# Single swaps in a minibinder against a MoaD/ThiS family protein

The target was a MoaD/ThiS family protein from unclassified Candidatus Bathyarchaeota.

Target sequence: MSKVSISLSGALATVAGTRKVEVEASTVSQALEALSSTYGEEFQTKIYDETGRPRRFINIYVNGRDYRFLRRLETQLTENDDIAIIPAASGG

Starting binder sequence: SAMVDLFLEIVREIAEDVKSGLEDPTRAQFENMVMALIPSGGDPALTSPATRREVRRIIDGAYQ

The predicted pose of the binder on its target:
């Protein structure tokens, strides 16, 4: 488990009541689960679709690189990694 | 390059979801998503004219 910093924007920041949170996670999947556990179902439904997968139109960055360029949910995290979660189409 | 190939494959995957009806974004939403994929300070080939042209072709095909 690695301590990572997560930046939230848009509706995610509004639901969470913060723009930054630290979690312990070894993968992107674990980081998202930690956020959902912390901020509840309203947050969870903004991240995950009905099939349990991240919504296509939410951008997840690990150290400035979109996780789809990495190993998606299985992307390994290291100590002090920076994750940004940005809803790309939530207002659109 | 391998980075450009991966980028275009991601764009194609999104286009397939749009074509199949799994996602129903506007064209502008799709274009915004593609731009957001490109990391600041990343491989400059990701924004080259040739890459932009191929991205446009993929997006056009999704809204044919």
């Amino acid at each position: 488990m690695s301590k990572v910093s997560i930046s939230l924007s848009g509706a995610l920041a509004t639901v969470a009541g913060t723009r930054k949170v630290e979690v312990e996670a070894s993968t992107v999947s674990q980081a998202l689960e930690a956020l959902s556990s912390t901020y509840g179902e309203e947050f969870q439904t903004k991240i995950y679709d009905e099939t349990g997968r991240p919504r296509r139109f939410i951008n997840i960055y690990v150290n400035g690189r979109d996780y789809r360029f990495l190993r998606r949910l299985e992307t390994q995290l290291t100590e002090n990694d920076d994750i940004a979660i940005i809803p790309a189409a939530s207002g659109g | 390059s391998a980075m450009v190939d991966l980028f275009l494959e991601i764009v194609r995957e999104i286009a397939e979801d749009v074509k199949s009806g799994l996602e129903d974004p506007t064209r502008a939403q799709f274009e915004n998503m593609v731009m957001a994929l490109i990391p600041s300070g990343g491989d400059p080939a990701l924004t080259s004219p040739a890459t932009r042209r191929e991205v446009r072709r993929i997006i056009d095909g999704a809204y044919q």

Every structure and binding outcome described here was predicted by computation, and none was measured.

(1) Swapping alanine 28 to glutamate in the binder's second helix had a neutral influence on predicted binding. Neither the starting design nor the variant could be placed reliably on the target, so there were no contacts to compare. The starting design remained the running best.

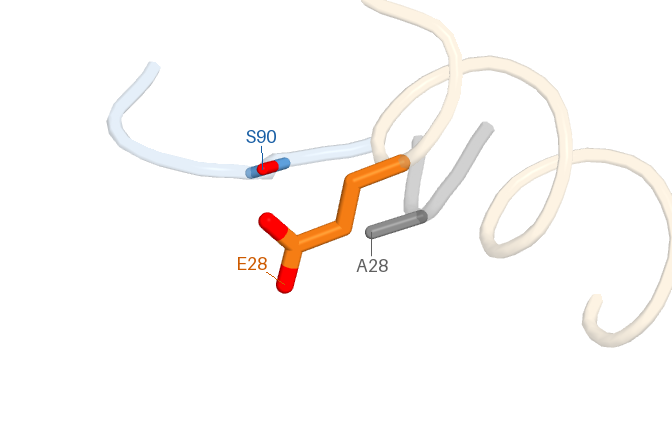
Alanine 28 to glutamate near target Ser90, with the old side chain in gray, the new one in orange and the target's residues in blue. In every panel, a dashed line is a polar contact in that particular model; the text goes by what most predictions agree on, which may be fewer bonds.

(2) Relative to the running best, isoleucine 14 to methionine in the first helix was predicted to bind far better. The binder now took up a defined position, with Met14 resting against target Phe57. Methionine is longer and more flexible than the branched isoleucine, which may have let it fit against the aromatic ring. This variant became the running best.

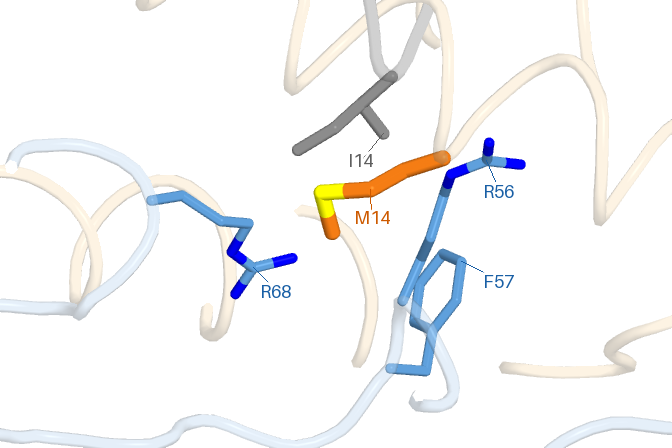
Isoleucine 14 to methionine, with target Arg56, Phe57 and Arg68.

(3) Once leucine 6 was swapped to glutamate in the first helix, the binder was expected to grip the target more loosely than the running best did. Leu6 had lain against target Phe69. Glu6 kept that contact and added a salt bridge to target Arg72, while binder Met33 lost its contact with target Asn59. The new charge pair apparently did not make up for a less hydrophobic neighbor beside the ring, and Leu6 was kept.

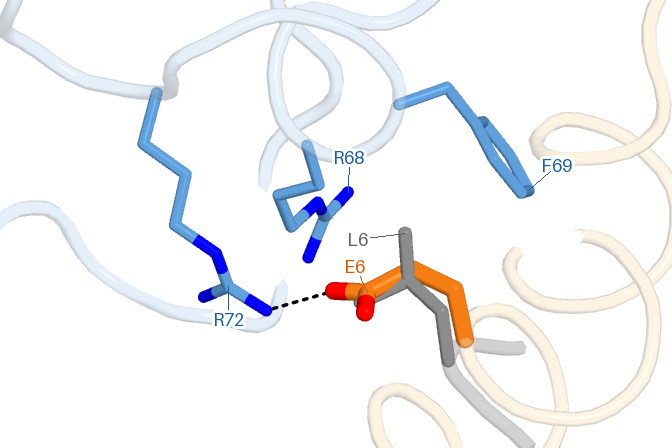
Leucine 6 to glutamate, with target Arg68, Phe69 and Arg72.

(4) In this binder, glutamate 23 to phenylalanine sharply reduced predicted binding. From the loop between the first two helices, Glu23 had formed a salt bridge with target Arg55 and leaned on target Phe57. The variant had no dependable binding position, suggesting that an uncharged ring was a poor substitute for an acid at this arginine-bearing loop of the target. The swap was dropped.

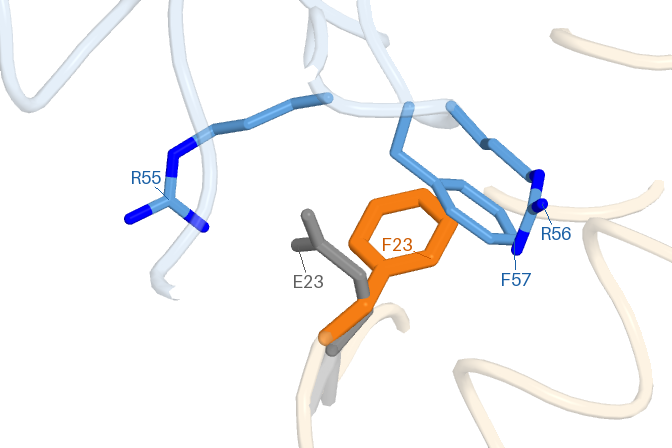
Glutamate 23 to phenylalanine, overlaid on the earlier design's pose, with target Arg55, Arg56 and Phe57.

(5) Much weaker binding was computed for glutamate 23 to leucine. Leucine is smaller than phenylalanine, yet the binder again could not be placed with confidence. Ring bulk was therefore unlikely to be the whole problem, and neither hydrophobic side chain could supply glutamate's polar interaction with target Arg55. Glu23 stayed.

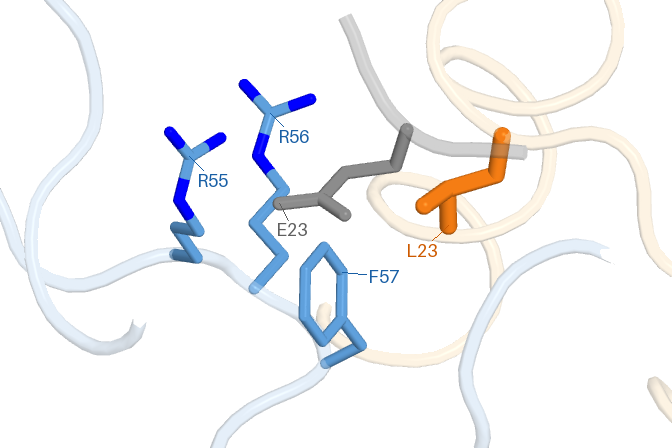
Glutamate 23 to leucine, with target Arg55, Arg56 and Phe57.

(6) Methionine 33 to glutamine, in the second helix, was predicted to favor binding. Met33 had touched target Phe57, Ile58, Asn59 and Ala88. Gln33 kept only the contact with Phe57 but added a hydrogen bond to that residue's backbone, while binder Gln29 lost its hydrogen bond to the backbone of target Ala89. An amide able to pair with polar groups seemed to suit this spot better than broader nonpolar contact. The variant, carrying Met14 and Gln33, became the running best.

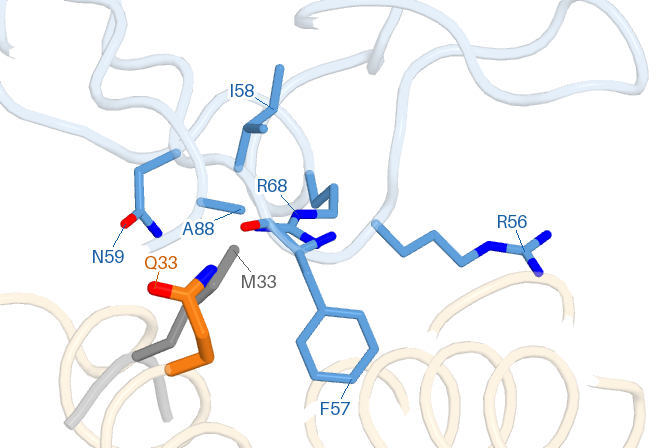
Methionine 33 to glutamine, with target Arg56, Phe57, Ile58, Asn59, Arg68 and Ala88.

(7) Compared with the running best, methionine 14 to glutamine was predicted to bind far worse. Met14 had sat against target Phe57, and with Gln14 the binder no longer had a well-defined position. The two side chains are similar in length, so polarity was the likely cause. The exchange that had helped at position 33 thus did not transfer to another neighbor of the same ring, and Met14 was retained.

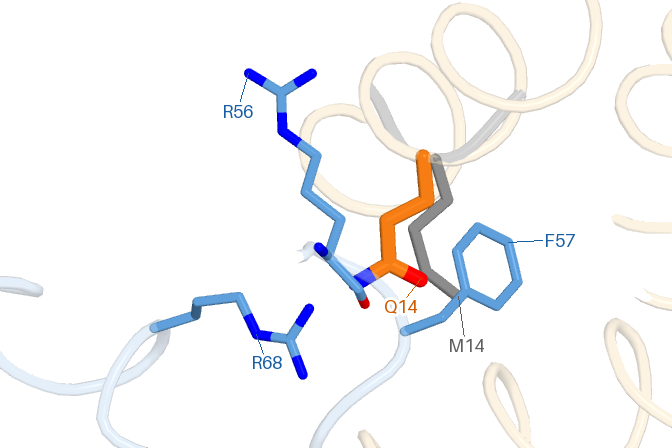
Methionine 14 to glutamine, overlaid on the earlier design's pose, with target Arg56, Phe57 and Arg68.

(8) With leucine 37 swapped to lysine in the second helix, the modelled grip was much looser than that of the running best. Leu37 had nestled against target Asp66 and Phe69. Lys37 instead made a hydrogen bond to target Asn59 and a salt bridge to Asp66, but brought its positive charge close to target Arg68. Binder Leu22 also lost contact with target Asp49. Repulsion and the loss of packing on Phe69 plausibly outweighed the new polar bonds, and the swap was not kept.

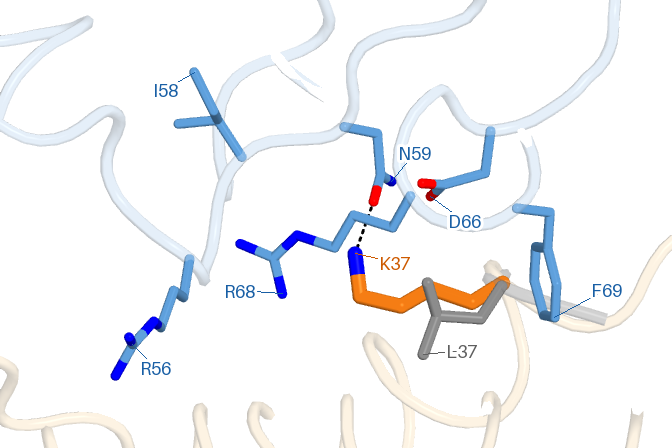
Leucine 37 to lysine, with target Arg56, Ile58, Asn59, Asp66, Arg68 and Phe69.

(9) Glutamate 13 to methionine, in the first helix, greatly reduced this binder's computed binding. Glu13 had formed a salt bridge with target Arg72 and met target Arg56 through both packing and a backbone hydrogen bond. No reliable arrangement emerged for the variant, perhaps because a neutral side chain could not complement the two arginines. The running best was unchanged.

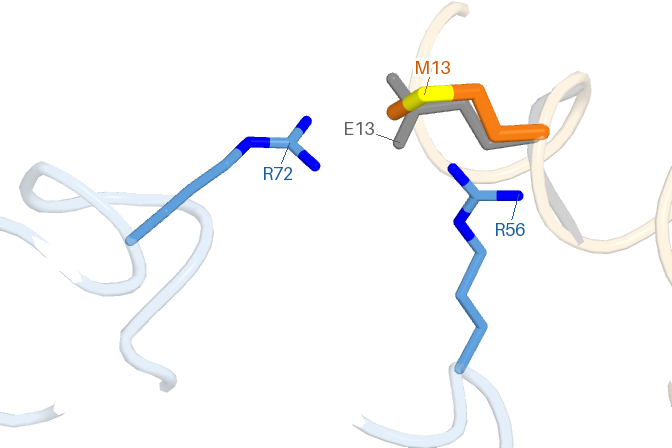
Glutamate 13 to methionine, overlaid on the earlier design's pose, with target Arg56 and Arg72.

(10) The computation for glutamate 23 to aspartate gave much weaker binding. Asp23 still touched target Phe57, but the salt bridge to target Arg55 was gone. Also lost were the backbone hydrogen bonds from binder Glu13 to target Arg56 and from binder Ala36 to target Tyr61, along with the contact of binder Leu22 with target Asp49. Aspartate keeps the charge but is one carbon shorter, so together with the phenylalanine and leucine variants it suggested that this position needed both charge and reach. Glu23 was again retained.

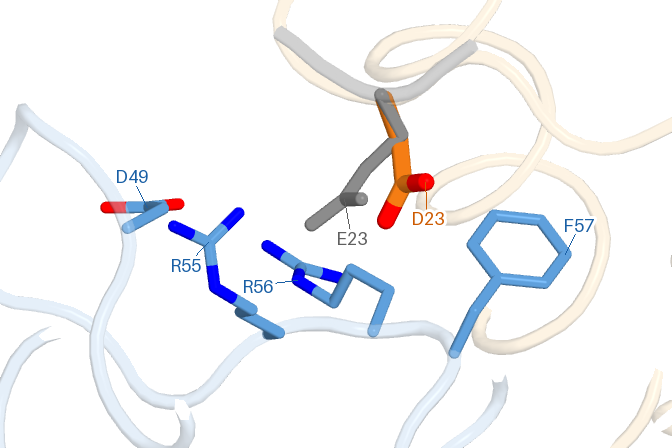
Glutamate 23 to aspartate, with target Asp49, Arg55, Arg56 and Phe57.

(11) Aspartate 17 to serine, in the first helix, favored binding in the prediction. Asp17 had packed against target Arg56 and formed a salt bridge with it, but also lay near the like charge of target Asp49. Ser17 kept the packing without the charge, and binder Glu23 gained packing on target Arg55 and a hydrogen bond to the backbone of Arg56. Relief of repulsion or the closer seating of Glu23 may explain the gain. The contacts of binder Glu13, Leu22 and Ala36 lost in variant 10 disappeared here too, so their loss alone was unlikely to explain that earlier result. Ser17 joined Met14 and Gln33 in the running best.

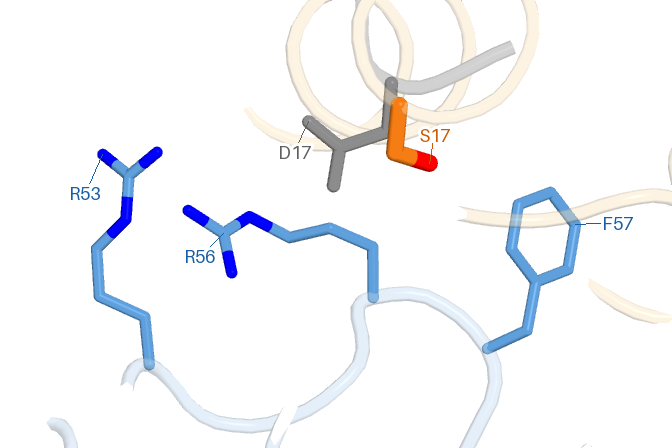
Aspartate 17 to serine, with target Arg53, Arg56 and Phe57.

(12) Relative to the running best, methionine 14 to tyrosine was expected to bind far worse. Met14 by now lay against both Arg56 and Phe57 of the target, whereas the tyrosine variant could not be positioned reliably. A rigid ring with a hydroxyl may have been too bulky or too polar here. Taken with isoleucine and glutamine, it pointed to a need for a slender, flexible, nonpolar side chain, and Met14 stayed.

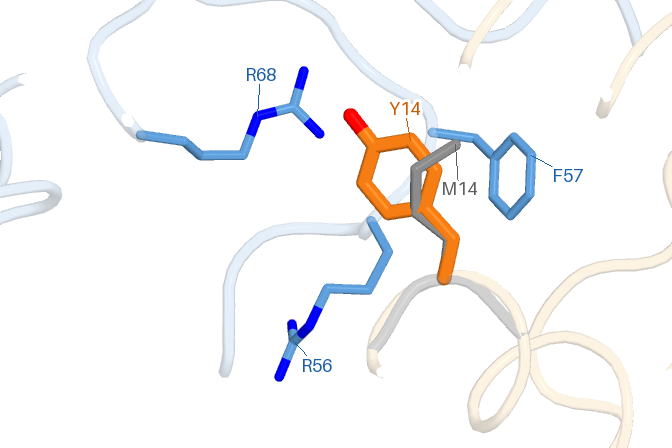
Methionine 14 to tyrosine, overlaid on the earlier design's pose, with target Arg56, Phe57 and Arg68.

(13) Once isoleucine 10 was swapped to tyrosine in the first helix, the binder was predicted to hold the target much more loosely. Ile10 had fitted against target Arg68 and Phe69, and with Tyr10 the binding position became uncertain. Crowding by the larger ring was one possible cause, though no contacts were available to confirm it. The swap was dropped.

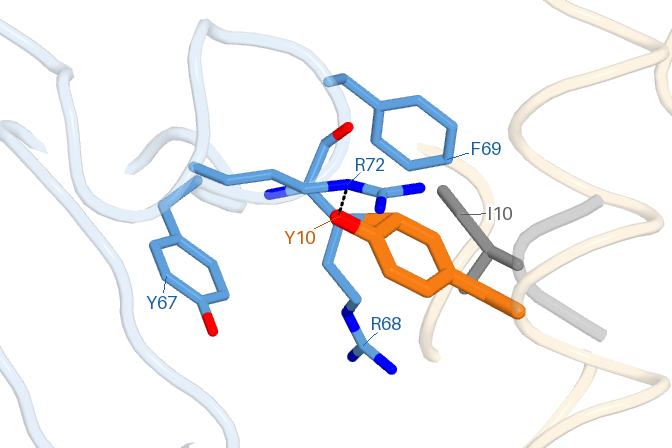
Isoleucine 10 to tyrosine, with target Tyr67, Arg68, Phe69 and Arg72.

(14) In this binder, glutamate 13 to threonine strongly reduced modelled binding. The remaining contact of Glu13 had been its salt bridge to target Arg72, and the variant found no settled place on the target. Short, polar threonine thus fared poorly just as long, nonpolar methionine had, which suggested that the negative charge mattered. Glu13 was kept.

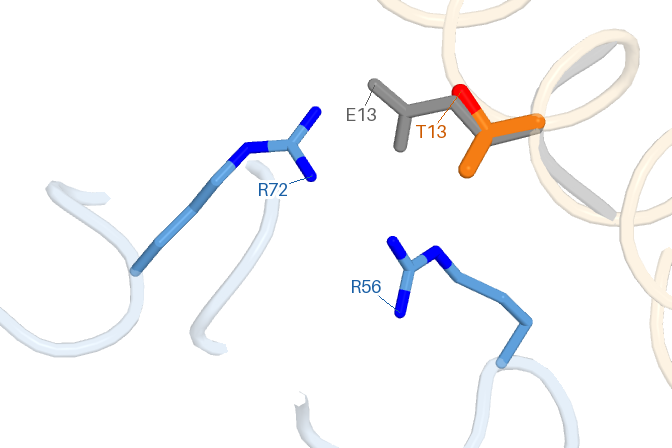
Glutamate 13 to threonine, overlaid on the earlier design's pose, with target Arg56 and Arg72.

(15) Essentially unaltered binding was computed for proline 39 to leucine, in the loop after the second helix. Pro39 had touched target Phe69, while Leu39 made no consistent contact. Binder Leu37 gained packing against target Asp66, and binder Glu23 lost its salt bridge to target Arg55. These changes may have offset one another, but they also implied that the value of Glu23 did not rest on that salt bridge alone. The running best kept Pro39.

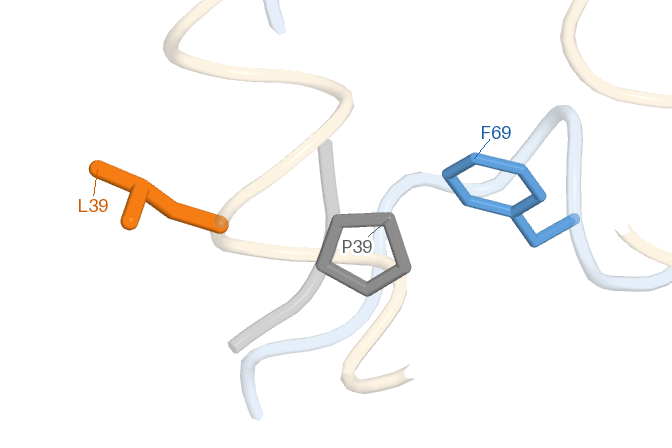
Proline 39 to leucine, with target Phe69.

(16) Leucine 22 to asparagine, in the loop after the first helix, had a roughly neutral influence on predicted binding. Asn22 gave up leucine's packing against target Glu50 and Thr51 but preserved the backbone hydrogen bond to target Arg55. Binder Glu23 lost its packing on Arg55 and its hydrogen bond to the backbone of target Arg56. The lost contacts apparently contributed little on balance, and the swap was not carried forward.

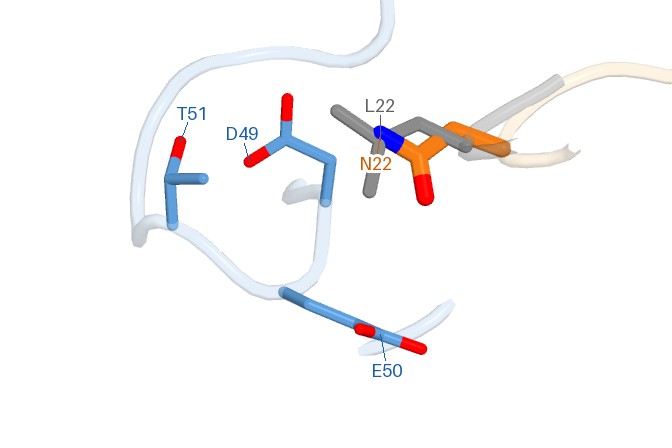
Leucine 22 to asparagine, with target Asp49, Glu50 and Thr51.

The best design overall was variant 11, which combined isoleucine 14 to methionine, methionine 33 to glutamine and aspartate 17 to serine. It had a confidently modelled interface and was predicted to bind far better than the starting design.

Final binder sequence: SAMVDLFLEIVREMAESVKSGLEDPTRAQFENQVMALIPSGGDPALTSPATRREVRRIIDGAYQ

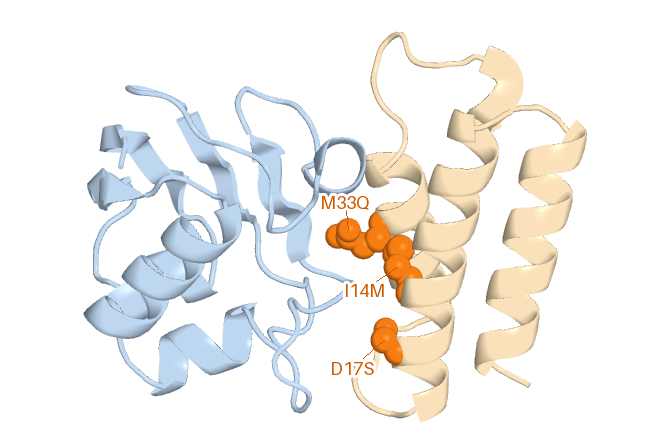
The whole final complex, with the target in pale blue, the binder in pale orange and the side chains that differ from the start as orange spheres.

The predictions favored a binder that covered two target rings, Phe57 and Phe69, with mostly nonpolar side chains. Around Phe57, binder position 14 did far better with methionine than with isoleucine, glutamine or tyrosine, and Val18, Pro25 and Phe30 added contacts that were not tested. Position 33 favored glutamine, which could both pack and hydrogen bond, its partner in the final model being target Asn59. Target Phe69 was covered by binder Met3, Leu6, Phe7, Ile10, Leu37 and Pro39, and the aliphatic residues at 6, 10 and 37 each outperformed the replacement tried.

Beside these patches, the predictions favored glutamates at binder positions 13 and 23, facing target Arg72 and Arg55, and a small neutral serine at 17, while positions 22 and 39 each tolerated a swap. They disfavored removing either glutamate's charge, shortening Glu23, placing tyrosine at 10 or 14, and putting an acid at 6 or 17 or a lysine at 37. Each of those last three residues formed a salt bridge yet was predicted to bind more weakly than a neutral alternative, probably because the charge sat against a nonpolar ring or near a like charge.